Mutants of a minibinder designed against the KH-like domain of GTPase Der

The target was the KH-like domain of the GTPase Der from Chromobacterium violaceum.

Target sequence: SKLATPKLTRVLQVALERQQPPRSGLIRPKMRYAHQGGQNPPVIVVHGNALDSIPASYTRYLEHTFRKVFKLQGTPLRVQYKSSE

Starting binder sequence: GEEARRFEKRIFMIAFRIANERIREIERRFAREGGATEEDEDREINREVMRIINAAFRIVDNAQ

Here is the predicted structure of the unmutated complex.
Amino acid sequence: SKLATPKLTRVLQVALERQQPPRSGLIRPKMRYAHQGGQNPPVIVVHGNALDSIPASYTRYLEHTFRKVFKLQGTPLRVQYKSSE
Amino acid sequence: GEEARRFEKRIFMIAFRIANERIREIERRFAREGGATEEDEDREINREVMRIINAAFRIVDNAQ
Repeated sequence: SKLATPKLTRVLQVALERQQPPRSGLIRPKMRYAHQGGQNPPVIVVHGNALDSIPASYTRYLEHTFRKVFKLQGTPLRVQYKSSE
Repeated sequence: GEEARRFEKRIFMIAFRIANERIREIERRFAREGGATEEDEDREINREVMRIINAAFRIVDNAQ
């Protein structure tokens, strides 16, 4: 079913509080909000700044978190990033 | 229907533009003040982003 933007964004904020993405040198990634970008399979788009170097392990952490909260275990849910300058 | 989806997309596109502008305003204010922590800035930004997104959701929800 459809994944509502407010809940996705709240879940993202909680996930960030529990574990921040690693920094890369002087660059601090900033993830600000999330929305659904596709269905079957679900695609969640995370918007923010400096998101081009997020390690795959952190992306898997986010995907696991979203699957758990939305009870989608077994679903090939994907997280993608949209970085604004 | 398709019209409802287009309306929702437009409302959230507007909301995201507002949120992005608000984020920039908050960032500029924190840069001027100095001494404030990144954690304090992030907390304020996250609160404002949620407020804007929730308002957009209510607009879409009320139209359906």

All structures and binding outcomes described here were computed by a model, and none was measured.

The first mutant, F12T/I45D, changed both binder helices: Phe12 in helix 1 had rested against target Thr5, and Ile45 in helix 2 against target Arg32. It ranked far worse than the starting design, which remained the current lead. The model could not place it reliably on the target. Losing hydrophobic surface was a plausible cause, but the two mutations could not be judged separately.

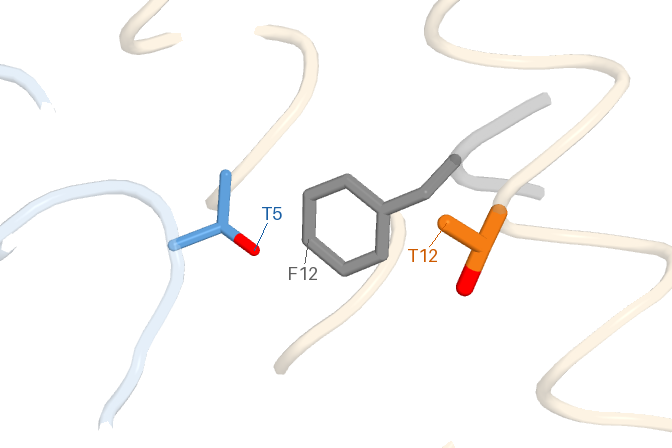
F12T beside target Thr5, with the mutant overlaid on the earlier design's pose, the old side chain in gray, the new in orange and the target in blue. Each close-up shows one of several predicted models, with close polar atoms joined by dashes; a bond that most other predictions lack is treated as absent in the text.

F16Q replaced a helix 1 ring that touched target Thr5, Tyr33 and His35. The mutation was predicted to be very harmful. No dependable binding geometry emerged, suggesting that a flexible, polar amide could not substitute for the flat, nonpolar face of phenylalanine.

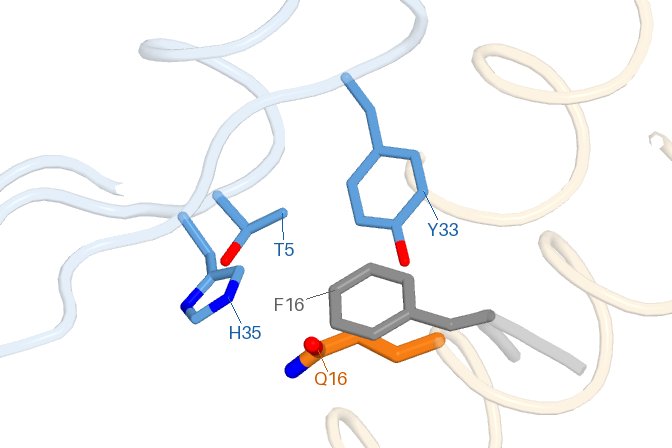
F16Q with target Thr5, Tyr33 and His35.

In I23Y/F57I, the binder gave up Ile23, which lay against target Arg32, and Phe57, which contacted target Pro6. By the model, this mutant was far less likely to bind than the current lead. Its placement was uncertain, so contacts offered no explanation. The bulkier tyrosine may have fitted poorly, although neither mutation was tested alone.

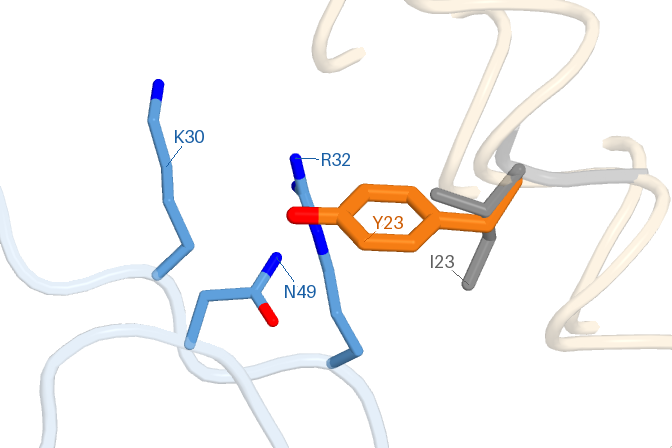
I23Y overlaid on the earlier design's pose, with target Lys30, Arg32 and Asn49.

F16I put a branched aliphatic side chain where binder Phe16 met target Thr5, Tyr33 and His35. It was computed to be highly unfavorable, and the model settled on no clear complex. Hydrophobicity alone appeared insufficient here, perhaps because isoleucine lacked the reach and flatness of the ring.

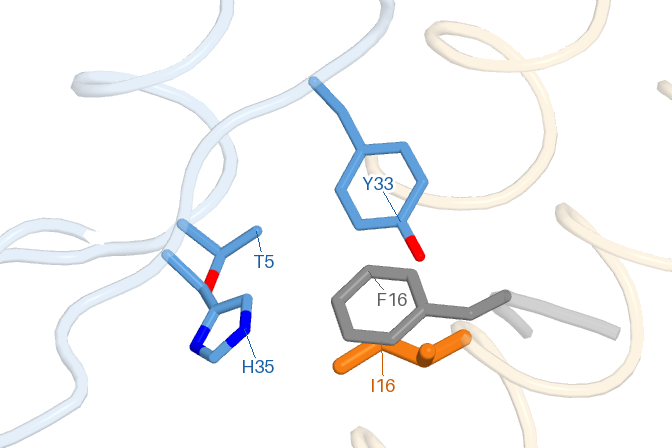
F16I with target Thr5, Tyr33 and His35.

E38D shortened Glu38, a helix 2 residue that formed salt bridges with target Arg28 and Lys30. The mutant ranked far worse and could not be positioned with confidence. Keeping the negative charge was evidently not enough in this background, but the contacts did not explain so large an effect.

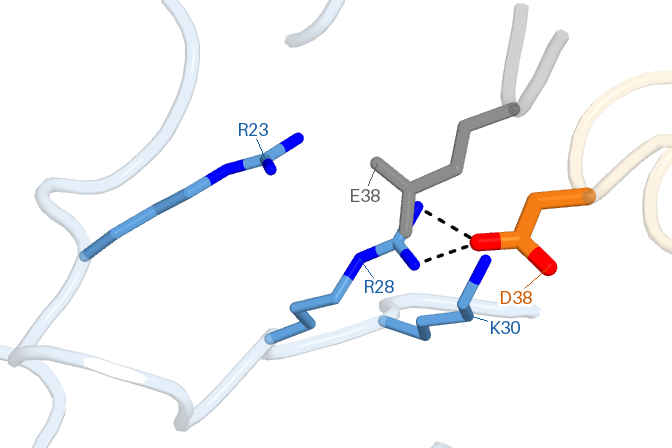
E38D with target Arg23, Arg28 and Lys30.

E38K reversed the charge of the same binder glutamate, the partner of target Arg28 and Lys30. The modelled interaction became much weaker, with no reliable bound arrangement. A lysine would probably have been repelled by this basic patch of the target.

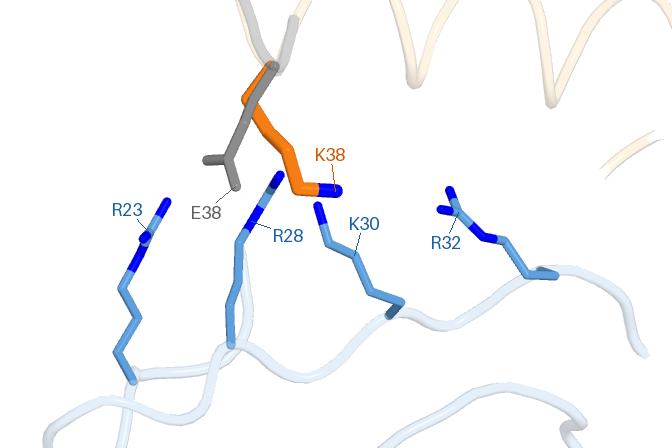
E38K overlaid on the earlier design's pose, with target Arg23, Arg28, Lys30 and Arg32.

F16R/N20S altered successive turns of helix 1, where Phe16 contacted target Thr5, Tyr33 and His35 and Asn20 only grazed Tyr33. The pair was predicted to be severely harmful, and its docking was uncertain. A poor fit of charged arginine would agree with the other Phe16 mutants, though the serine could also have contributed.

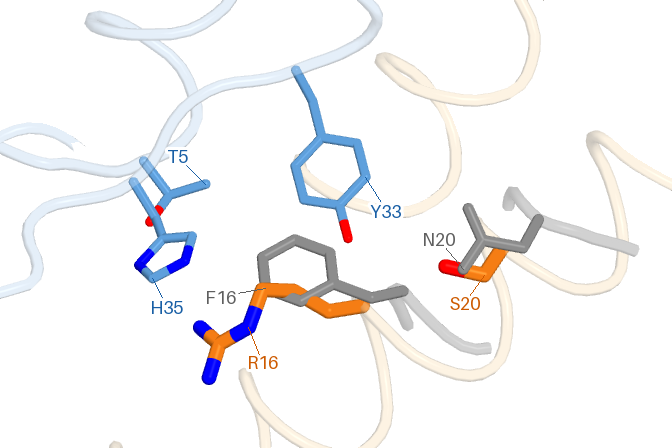
F16R/N20S with target Thr5, Tyr33 and His35.

E8A/I23Y removed the salt bridge from binder Glu8 to target Lys2 and enlarged binder Ile23, next to target Arg32. This mutant ranked far worse, leaving the starting design as the current lead. No trustworthy complex was obtained. Its sharing of I23Y with an earlier low-ranking mutant cast suspicion on the tyrosine without isolating it.

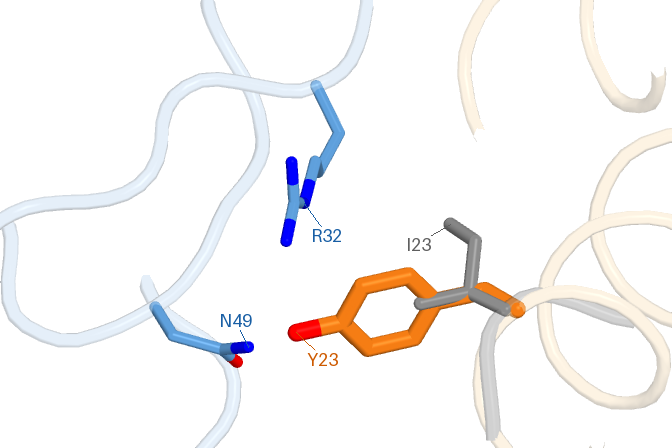
I23Y overlaid on the earlier design's pose, with target Arg32 and Asn49.

M13Q changed a helix 1 methionine that had no consistent contact with the target. By the model, the mutant was far more likely to bind, and it became the current lead. Binder Gln13 made no lasting contact either, so direct interactions did not explain the gain. A polar residue may have better suited this position next to binder Phe12 and a turn from Phe16.

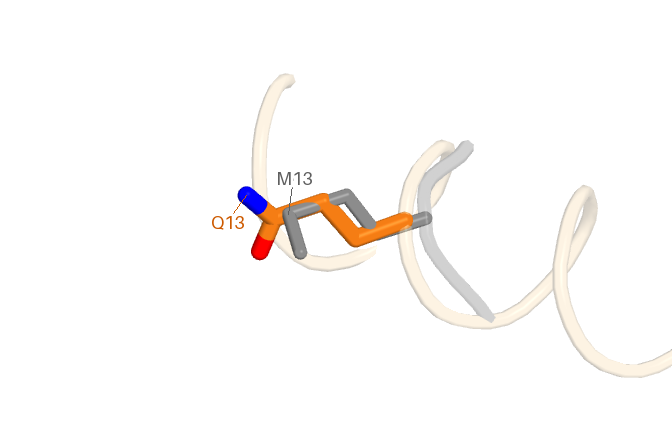
M13Q, with no target residue near enough to be drawn.

I53L, made on the M13Q background, changed a helix 2 residue that touched target Thr5, Pro6, Thr9 and Tyr33. It was computed to be favorable and was carried forward. Leu53 kept the contacts with the two threonines but not the others, and binder Val49 drew away from target Tyr33. Since no contacts were gained, the benefit may have come from leucine's shape or its greater preference for helices.

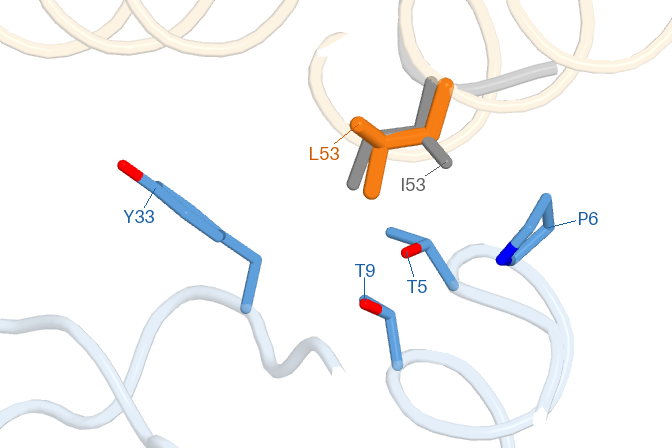
I53L with target Thr5, Pro6, Thr9 and Tyr33.

F57Q/N62A replaced two residues toward the end of helix 2: Phe57, which leaned on target Pro6, and Asn62, which had no regular target partner. The modelled interaction grew stronger, and both mutations joined the current lead. Gln57 still touched Pro6, while Ala62 stayed off the interface. Binder Glu38 and Asp42 traded their salt bridges with target Lys30 for bridges with target Arg23 and Arg28, respectively. An aromatic ring thus seemed unnecessary at position 57, although the gain could not be assigned to either mutation.

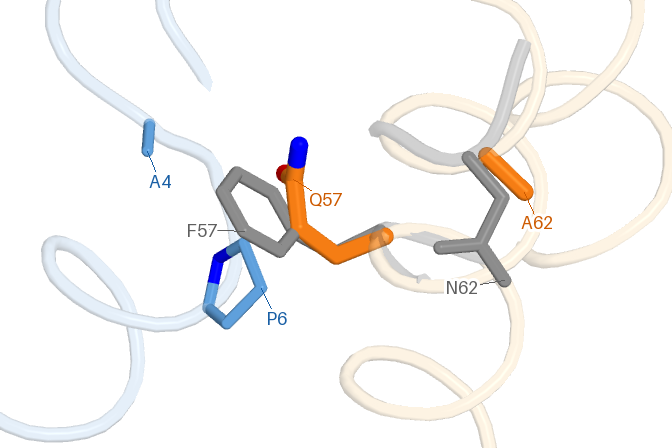
F57Q/N62A with target Ala4 and Pro6.

E38N neutralized binder Glu38, which now paired with target Arg23 and Arg28. It was predicted to be harmless but offered no advantage and was not kept. Asn38 still lay against Arg28 without either salt bridge, and the bridge from binder Glu8 to target Lys2 also disappeared. The charge at position 38 appeared dispensable in this background. Because E38D and E38K were made in the starting design, the three were not directly comparable.

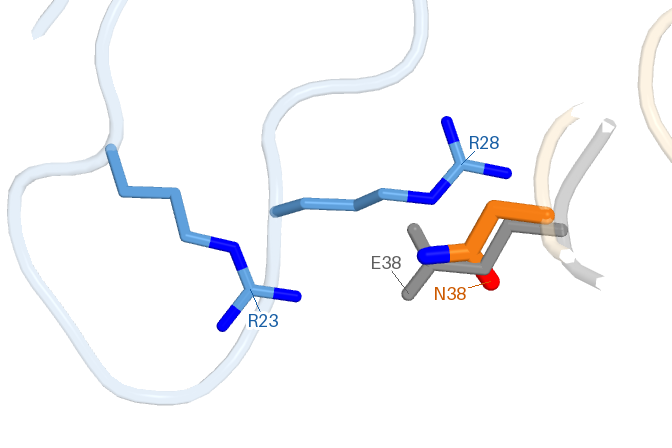
E38N with target Arg23 and Arg28.

N46D introduced a charge at binder Asn46, which contacted target Gln13 and shared a backbone hydrogen bond with it. The mutant ranked about the same, and the current lead was retained. Asp46 preserved both interactions, probably because it closely matched asparagine in shape. Binder Glu38 and Asp42 shifted toward target Lys30, losing their respective bridges to target Arg23 and Arg28.

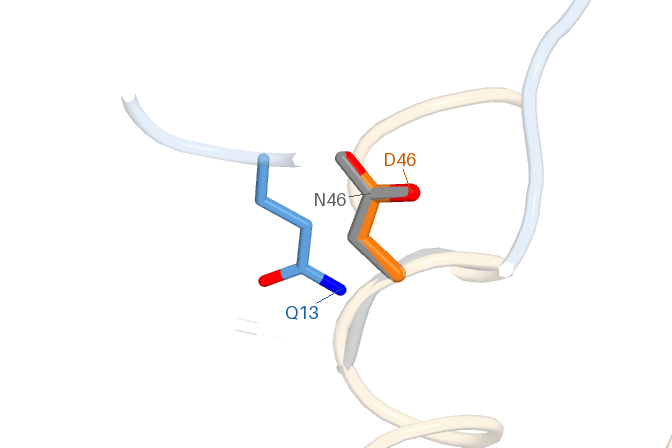
N46D with target Gln13.

F16W enlarged the binder ring that sat among target Thr5, Tyr33 and His35. The mutation was computed to be strongly unfavorable and was dropped. Of those partners, Trp16 retained only Tyr33, and binder Ile23 lost its own contact with that tyrosine. The indole was probably too large for the site. Together with the glutamine, isoleucine and arginine mutants, this pointed to a specific fit for phenylalanine.

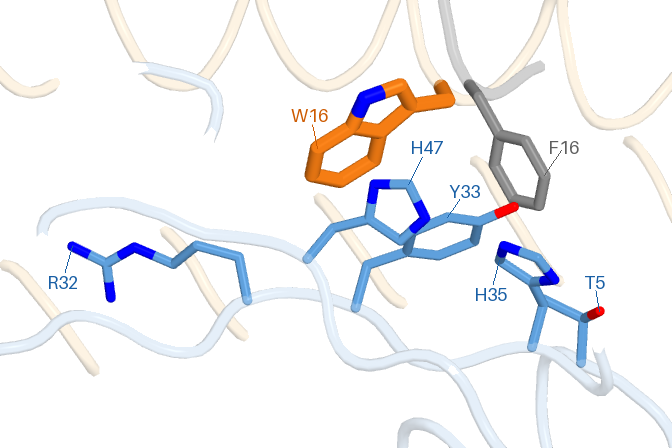
F16W with target Thr5, Arg32, Tyr33, His35 and His47.

E27K/V49T changed binder Glu27, which formed a salt bridge with target Arg32, and binder Val49, which lightly brushed target Thr9, Arg32 and Tyr33. The modelled interaction weakened, and the current lead stood. Lys27 brought a positive charge close to Arg32, while Thr49 gained contact with Tyr33 and binder Ile23 lost it. The acidic pair in helix 2 again moved toward target Lys30. Charge repulsion was a likely cause, although an effect of the threonine could not be excluded.

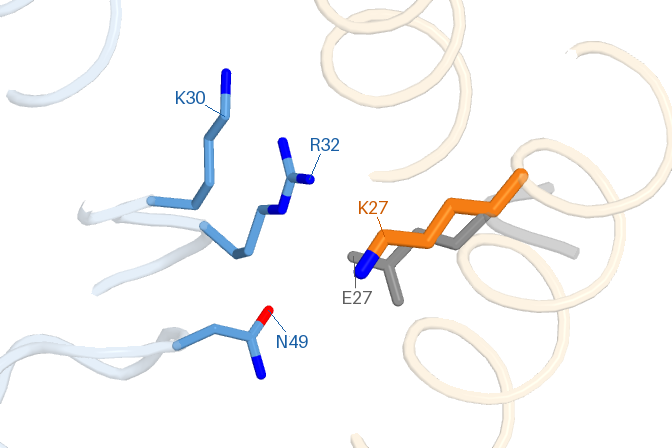
E27K with target Lys30, Arg32 and Asn49.

F12N/V49N placed amides at binder Phe12, then against target Thr5 and Pro6, and at binder Val49, in marginal contact with target Thr9, Arg32 and Tyr33. The mutant ranked far worse than the current lead. Binder Asn12 made no persistent contact, and binder Asn49 only skimmed Arg32 and Tyr33. Among other shifts, the hydrogen bond between binder Asn46 and target Gln13 was lost. Removing the ring plausibly mattered, as with F12T/I45D, but position 12 was never changed alone.

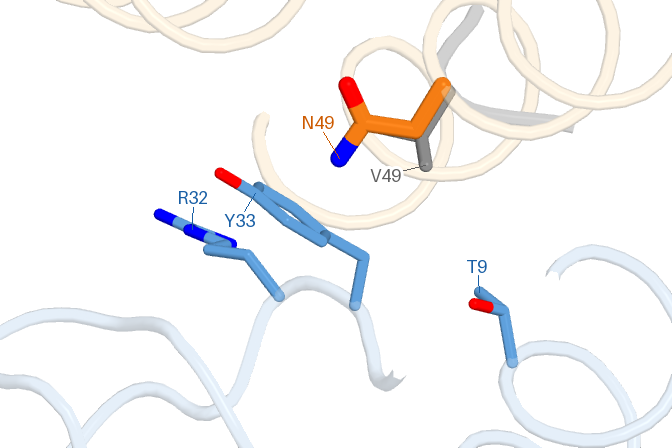
V49N with target Thr9, Arg32 and Tyr33.

The best design overall was M13Q/I53L/F57Q/N62A. It ranked far better than the starting design, and its interface was predicted with confidence.

Final binder sequence: GEEARRFEKRIFQIAFRIANERIREIERRFAREGGATEEDEDREINREVMRILNAAQRIVDAAQ

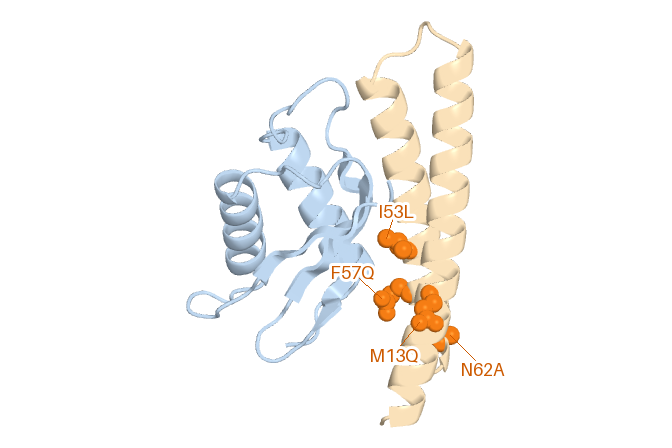
The whole final complex, with the target in pale blue, the binder in pale orange and side chains that differ from the start as orange spheres.

Overall, the predictions favored a binder that covered target Thr5, Pro6, Thr9, Tyr33 and His35 with well-fitted nonpolar side chains. The clearest preference was for phenylalanine at binder position 16. Phe12 and Met50 shared this surface, leucine was preferred to isoleucine at 53, and glutamine sufficed at 57. Binder Ile23 and Ile45 lay along target Arg32, while binder Asn20 and Asn46 formed hydrogen bonds with target Tyr33 and Gln13, respectively. The binder's acidic Glu8, Glu27, Glu38 and Asp42 faced the target's basic residues, although asparagine was tolerated at 38 in the best design. Off the interface, glutamine was strongly favored over methionine at binder position 13.

The predictions argued against polar, aliphatic or larger replacements for binder Phe16, and against lysine or aspartate at 38 in the starting background. With less certainty, because the evidence came from paired mutations, they also disfavored small polar residues at binder positions 12 and 49, tyrosine at 23, lysine at 27 and aspartate at 45.